Interviewer: What chemical problem does this site pose?

Designer: The target is ribosome-binding factor A from the Parcubacteria group. Here a helix lies beside beta strands, so a binder must accommodate charges, greasy side chains and polar backbone close together. All the structures and binding outcomes are computational estimates, and none has been measured.

Interviewer: The target sequence is MKTTKAEKMREAIRHAAAEFMAEASNRTSLVTVTNVHLAKRGDSATVLITVFPDDKEKEALEFASRQGGALRDFISKRISLQRVPYISFALDVGEKNRQKLDELSNS

The starting nanobody is QVQLVESVGGLVQPGDSLRLSCAASGPNFDRYSIAWFRQVPGKEREFVSHILPAGLTYYADSVEGRFTISRDSAKRTVYLQMNTLAPEDTAAYYCAAANGGLYAAYRQEWFDSWGQGTLVTVSS

Co-folded model of the target and the binder:
Amino acid sequence: MKTTKAEKMREAIRHAAAEFMAEASNRTSLVTVTNVHLAKRGDSATVLITVFPDDKEKEALEFASRQGGALRDFISKRISLQRVPYISFALDVGEKNRQKLDELSNS
Amino acid sequence: QVQLVESVGGLVQPGDSLRLSCAASGPNFDRYSIAWFRQVPGKEREFVSHILPAGLTYYADSVEGRFTISRDSAKRTVYLQMNTLAPEDTAAYYCAAANGGLYAAYRQEWFDSWGQGTLVTVSS
Repeated sequence: MKTTKAEKMREAIRHAAAEFMAEASNRTSLVTVTNVHLAKRGDSATVLITVFPDDKEKEALEFASRQGGALRDFISKRISLQRVPYISFALDVGEKNRQKLDELSNS
Repeated sequence: QVQLVESVGGLVQPGDSLRLSCAASGPNFDRYSIAWFRQVPGKEREFVSHILPAGLTYYADSVEGRFTISRDSAKRTVYLQMNTLAPEDTAAYYCAAANGGLYAAYRQEWFDSWGQGTLVTVSS
């Protein structure tokens, strides 16, 4: 299996983000990291999340967004990268649609 | 504060293509999420397309496959390439920017900065 430098970096960021969010999560919502989209130049990354319940999505995104600097520090201590990308967060709308379809199918 | 200026729209025929641009001023252009919305008079503004800082893109179902959003960081400009235009695409098109760190693909209230809008008319 061939794994590119970009794929290795994306997976490293995904693992770190998931670990970080698990340690930083509060009890009012469940935030799950589902994927990371890395820019072609590697200078920015978007961490995709799902949030339960749905009415906590904005609050969770605001919380995660305030944690961008702390996450970058967390990554820099775990991964030897010369340059840690800028981190942003967004909802994984594709995963949300899949989860909704699964719920309907189970009825 | 980022300021947004849309290109001039136009009057086109069905099946034609048109490219809109949204020029942004202000620092950290690459960290903004930029979206296009459109509005037909008497209706609510609807989501068209969205590009996130890392280049991830989203499209409304009604335009997917026909419209393409892209970003040129050197020119600080976001483009909306609109192909196979139809009369139902007639609307005022607005670009919008979200403050860093908070992005959603579909909700206009999450966008803090808006352009003035530009009219695209697809004749019958």

Numbering is sequential along each chain, with no antibody scheme. The first step changes the binder with A54Y and Y58D in CDR2 and G101S in CDR3. Would it hold on more firmly?

Designer: The start has no reliable placement, so its contacts are unknown. The prediction is less firmly, and the variant is just as hard to place. The start remains the working design.

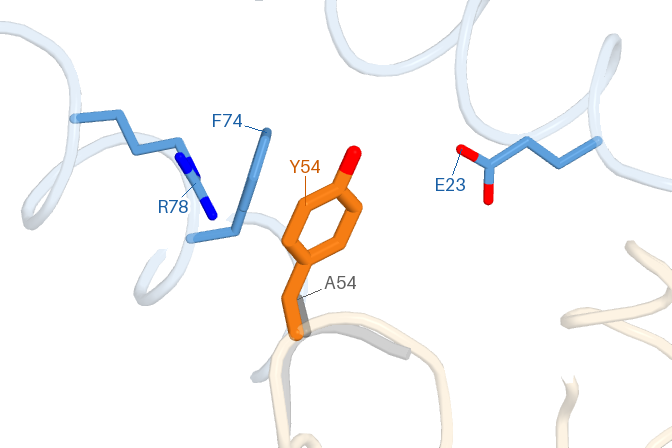
A54Y near target E23, F74 and R78, with the old binder overlaid on the new pose, the old side chain gray, the new orange and target residues blue. Here and below, any dashes link polar atoms that lie close in one sampled model; the discussion ignores those that don't recur across predictions.

Interviewer: Does G55A, in CDR2, increase binding, decrease it or leave it unchanged?

Designer: Predicted binding decreases. With no trustworthy pose, contacts cannot say why.

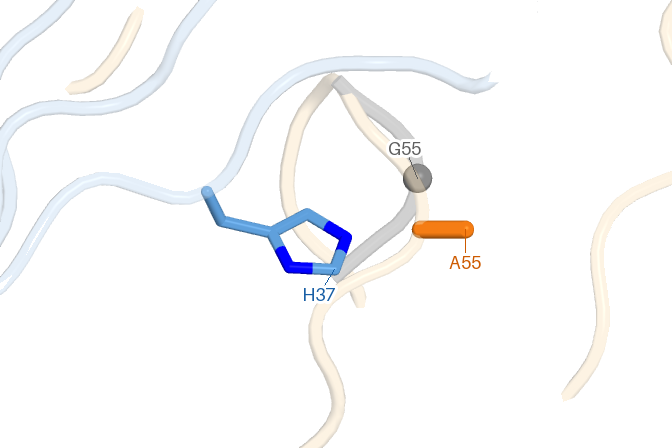
G55A beside target H37.

Interviewer: I wonder whether G55H makes a weaker binder.

Designer: Yes, weaker in the prediction, and still unplaced. Both replacements add a side chain, so this loop may need glycine's flexibility.

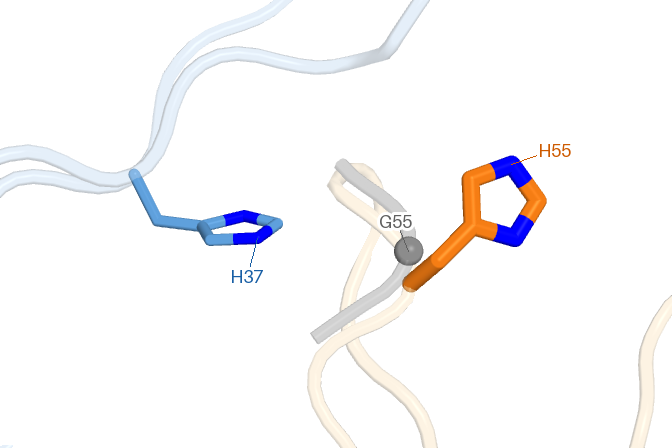
G55H beside target H37.

Interviewer: Would L52Y in CDR2, with L102S and Y103G in CDR3, mature affinity?

Designer: Yes, predicted affinity rises greatly, and this becomes the working design. A clear pose appears, with binder Y52 against target T46 and A90. Binder S102 rests on target F89, and both S102 and G103 hydrogen-bond to its backbone. Smaller residues may let CDR3 reach the strand, though the three mutations share the credit.

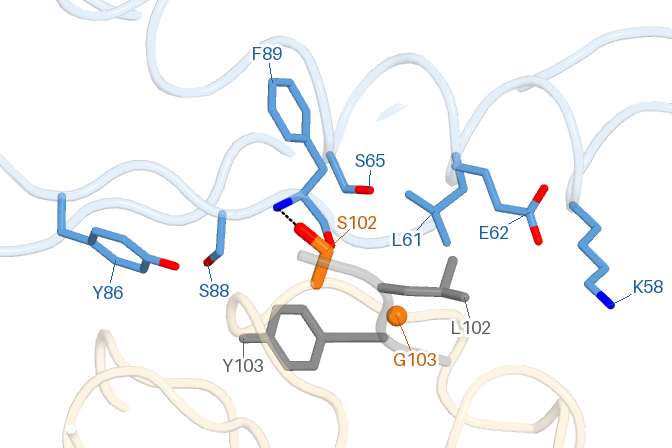
L102S and Y103G near target L61, S65 and F89.

Interviewer: In CDR3, G103 has that backbone bond and E109 grazes target K58. Would G103D with E109R grip more firmly?

Designer: No, far less firmly in the model, and the pose becomes uncertain. Aspartate may crowd the strand, and arginine may repel K58.

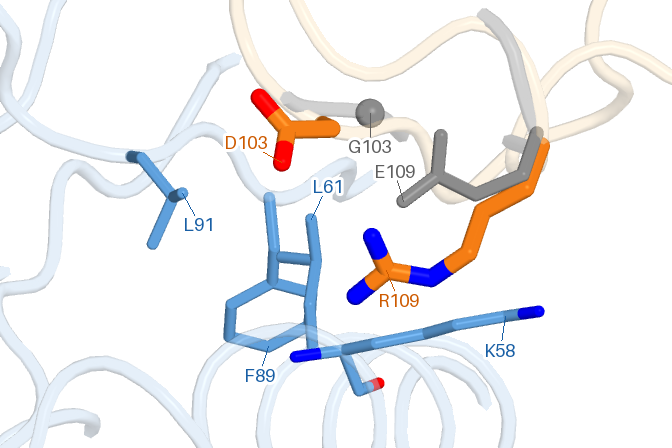
G103D and E109R overlaid on the earlier pose, near target K58 and F89.

Interviewer: Binder G101 only brushes target Y86, S88 and F89. How would you classify G101A?

Designer: As a decrease in predicted binding. Alanine meets target L61, but the pose shifts. Binder Y52 gains a backbone bond to target L91, while binder A54 leaves target S44. The added methyl may displace the loop.

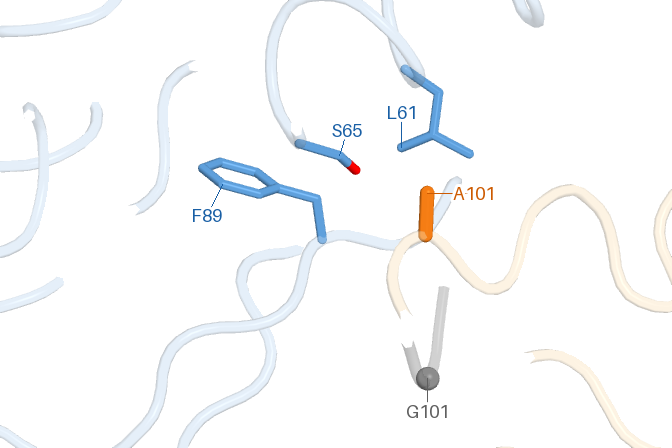
G101A near target L61, S65 and F89, with the old binder overlaid on the new pose.

Interviewer: R107 in CDR3 forms a salt bridge with target E57. Does R107Y weaken the binder?

Designer: It is predicted to be much stronger, in fact, and is carried forward. Tyrosine hydrogen-bonds to E57 and lies against target K58. Binder E109 gains a salt bridge to K58, S102 reaches target S65, and Y58 bonds to the backbone of target V93. The ring probably suits this charged pair because it serves the acid without repelling the lysine.

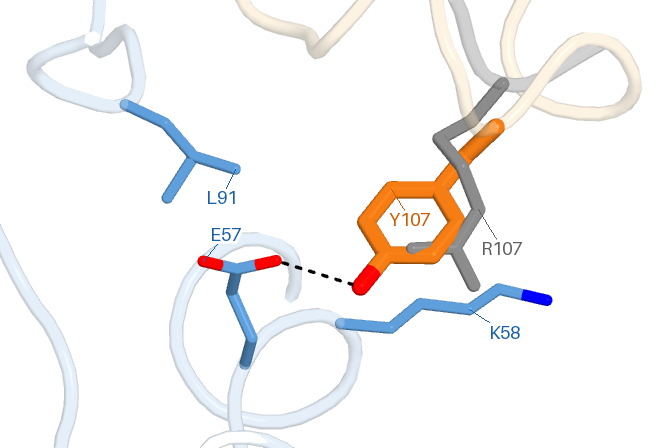
R107Y near target E57, K58 and L91.

Interviewer: Next come L56I, Y58L and Y106K. Binder L56 bonds through its backbone to target H37 and covers H37, T46 and L48. Binder Y58 rests on target V93 and bonds to the L91 and V93 backbone. Y106, in CDR3, bonds to target E57 and touches L91. Does affinity mature?

Designer: No, computed affinity erodes badly, leaving no dependable pose. Isoleucine may fit the sheet differently, and leucine lacks tyrosine's hydroxyl, but the effects are entangled.

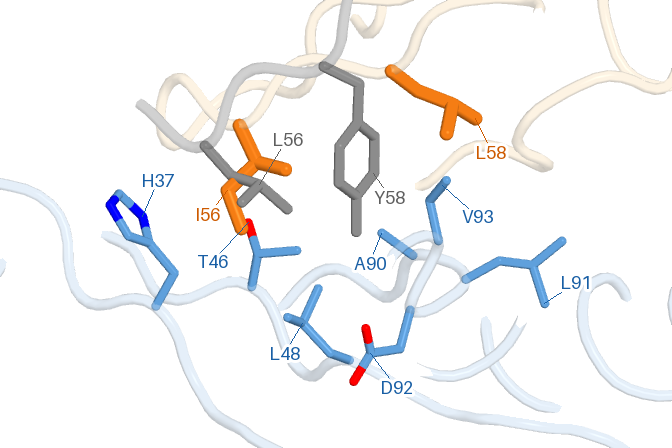
L56I and Y58L near target H37, T46, L48 and V93.

Interviewer: Binder Y52 lies on target T46 and A90, G55 skims H37, and S102 touches S65 and F89. Would Y52W, G55A and S102T hold more firmly?

Designer: No, less firmly by prediction. The contacts persist, tryptophan adds a bond to the target F89 backbone, and threonine reaches L61, yet binder A54 stops leaning on H37. Extra contacts need not mean a better fit. G55A is a suspect, having fared poorly alone.

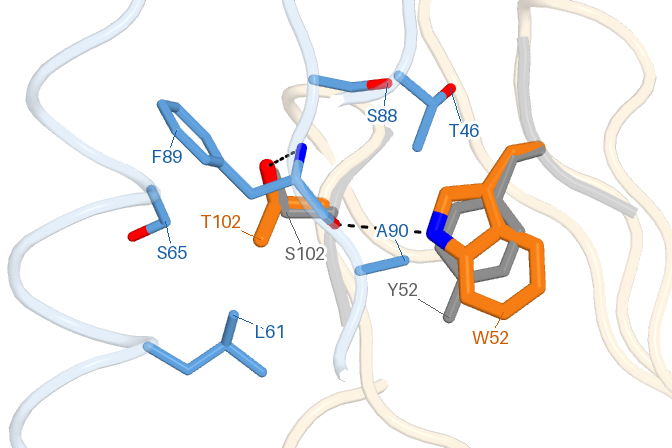
S102T and Y52W near target T46, L61, F89 and A90.

Interviewer: Binder L56 still covers target H37, T46 and L48, and Y106 bonds to E57. Which way do L56H and Y106M move binding?

Designer: Predicted binding falls sharply, with no convincing placement. Histidine may be too polar for leucine's patch, and methionine offers E57 no good hydrogen bond.

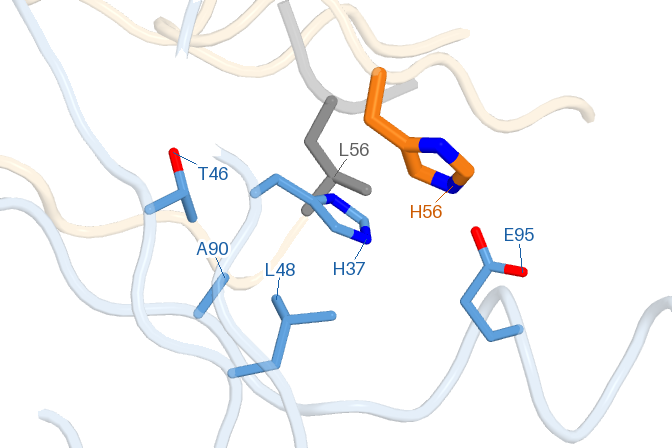
L56H near target H37, T46 and L48.

Interviewer: Binder Y58 bonds to the target backbone at L91 and V93, as S102 and G103 do at F89. Do Y58L, S102Y and G103S make a weaker binder?

Designer: Yes, much weaker as modelled. L58 still touches target V93 and Y102 touches S65, but all those hydrogen bonds vanish, which probably explains the drop. Binder W110 also trades target S65 for K58, and Y106 leaves L91.

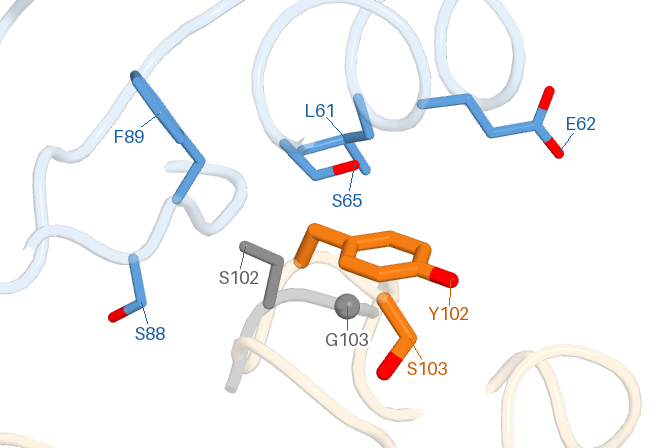
S102Y and G103S near target L61, S65 and F89.

Interviewer: In CDR2, Y52 sits on target T46 and A90, and P53 grazes S44 and S88. A54 has a backbone bond to H37 and nestles against H37, A39, S44 and A45. Are Y52I, P53T and A54S affinity-maturing?

Designer: No, expected affinity drops steeply and the placement is unreliable. Losing the aromatic ring or proline's rigidity could unsettle the loop.

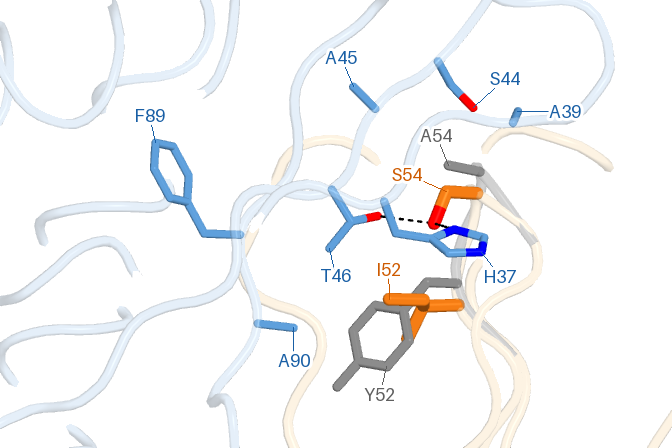
A54S and Y52I near target H37, S44, T46 and A90.

Interviewer: Take A54S with Y106K, replacing that nestled alanine and the tyrosine on target E57 and L91. Is the hold firmer?

Designer: Yes, it is predicted to be firmer, and this is the new working design. Serine hydrogen-bonds to target H37, S44 and T46, while lysine forms a salt bridge with E57. These gains seem to outweigh losses such as the contact from position 106 to L91 and binder Y58's bond to V93. Both mutations appeared in earlier losing steps, so their companions probably did the damage there.

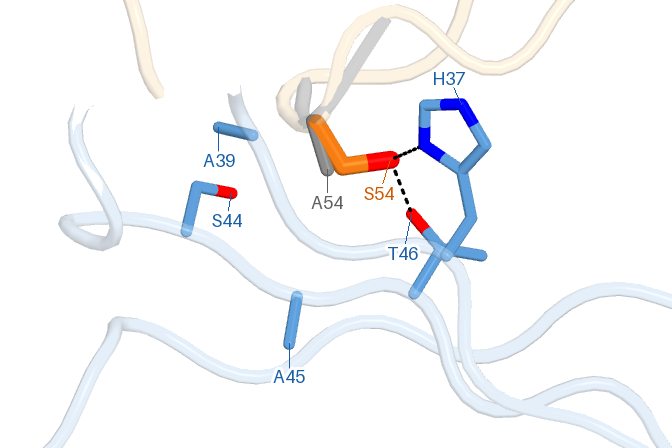
A54S among target H37, S44, A45 and T46.

Interviewer: Binder G55 skims target H37, G101 brushes Y86 and S88, and K106 pairs with E57. Classify G55D, G101A and K106Q together.

Designer: A large predicted decrease. Glutamine only grazes E57, and neither glycine replacement makes much contact. Binder P53 reaches target Y86, but S54 loosens from H37 and T46, and S102 leaves S65. Losing both charge pairing and loop flexibility is a plausible cause.

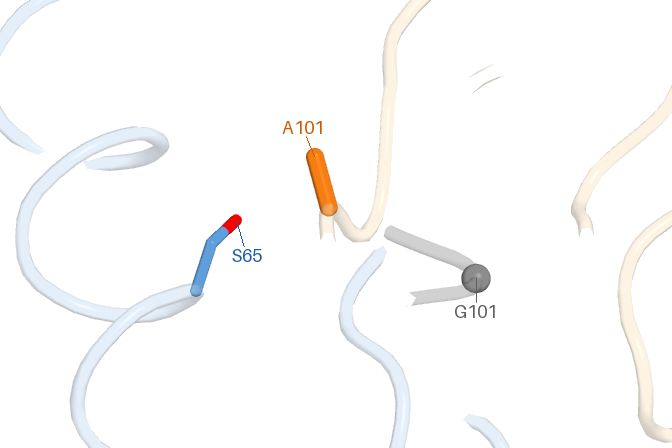
G101A near target S65, with the old binder overlaid on the new pose.

Interviewer: Binder S54 has its hydrogen bonds, L56 covers target H37, T46 and L48, and G100 in CDR3 bonds through its backbone to Y86. Would S54R, L56F and G100F weaken binding?

Designer: Yes, severely in the prediction, and no credible pose remains. All three add bulk where the fit is probably close.

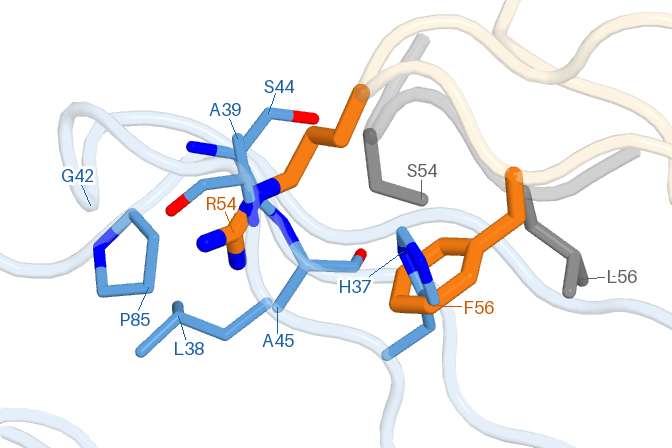
S54R and L56F overlaid on the earlier pose, near target H37, A39 and S44.

Interviewer: R31 in CDR1 leans on target Y86, and S54 bonds to H37, S44 and T46. Would R31N with S54V mature affinity?

Designer: No, modelled affinity erodes greatly, and the pose is in doubt. Valine has no hydroxyl, and asparagine may be too short to reach Y86.

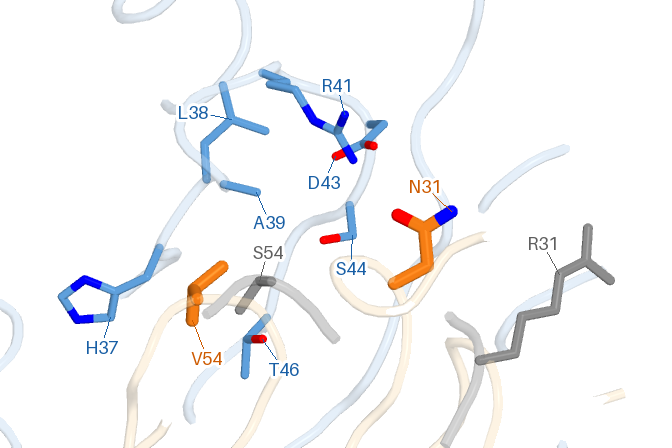
S54V and R31N, with target H37, S44 and T46.

Interviewer: Which design is best overall?

Designer: The one carrying L52Y, A54S, L102S, Y103G, Y106K and R107Y. It has a confidently modelled interface and far better predicted binding than the start.

Its sequence is QVQLVESVGGLVQPGDSLRLSCAASGPNFDRYSIAWFRQVPGKEREFVSHIYPSGLTYYADSVEGRFTISRDSAKRTVYLQMNTLAPEDTAAYYCAAANGGSGAAKYQEWFDSWGQGTLVTVSS

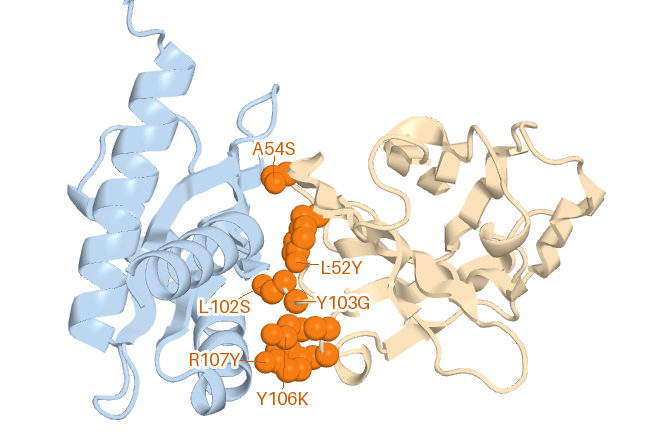
The final complex, with the target pale blue, the binder pale orange and the changed side chains as orange spheres.

Interviewer: What does this target want from a binder?

Designer: The predictions favor small residues that hydrogen-bond along its strands: binder S54 beside target H37, S44 and T46, G100 at Y86, and S102 and G103 at F89. Larger side chains cover the surrounding surface, with binder Y52 on target T46 and A90, L56 on H37 and L48, Y58 on V93, and R31 on Y86.

At the helix, they favor a positive charge at binder 106 for target E57, tyrosine at 107 spanning E57 and K58, and an acid at 109 for K58, with W110 over L61, E62 and S65. They disfavor replacing the binder's glycines at 55 and 101, adding bulk at 54, 102 or 103, and giving up L56 or Y58, though much of that evidence comes from combined mutations.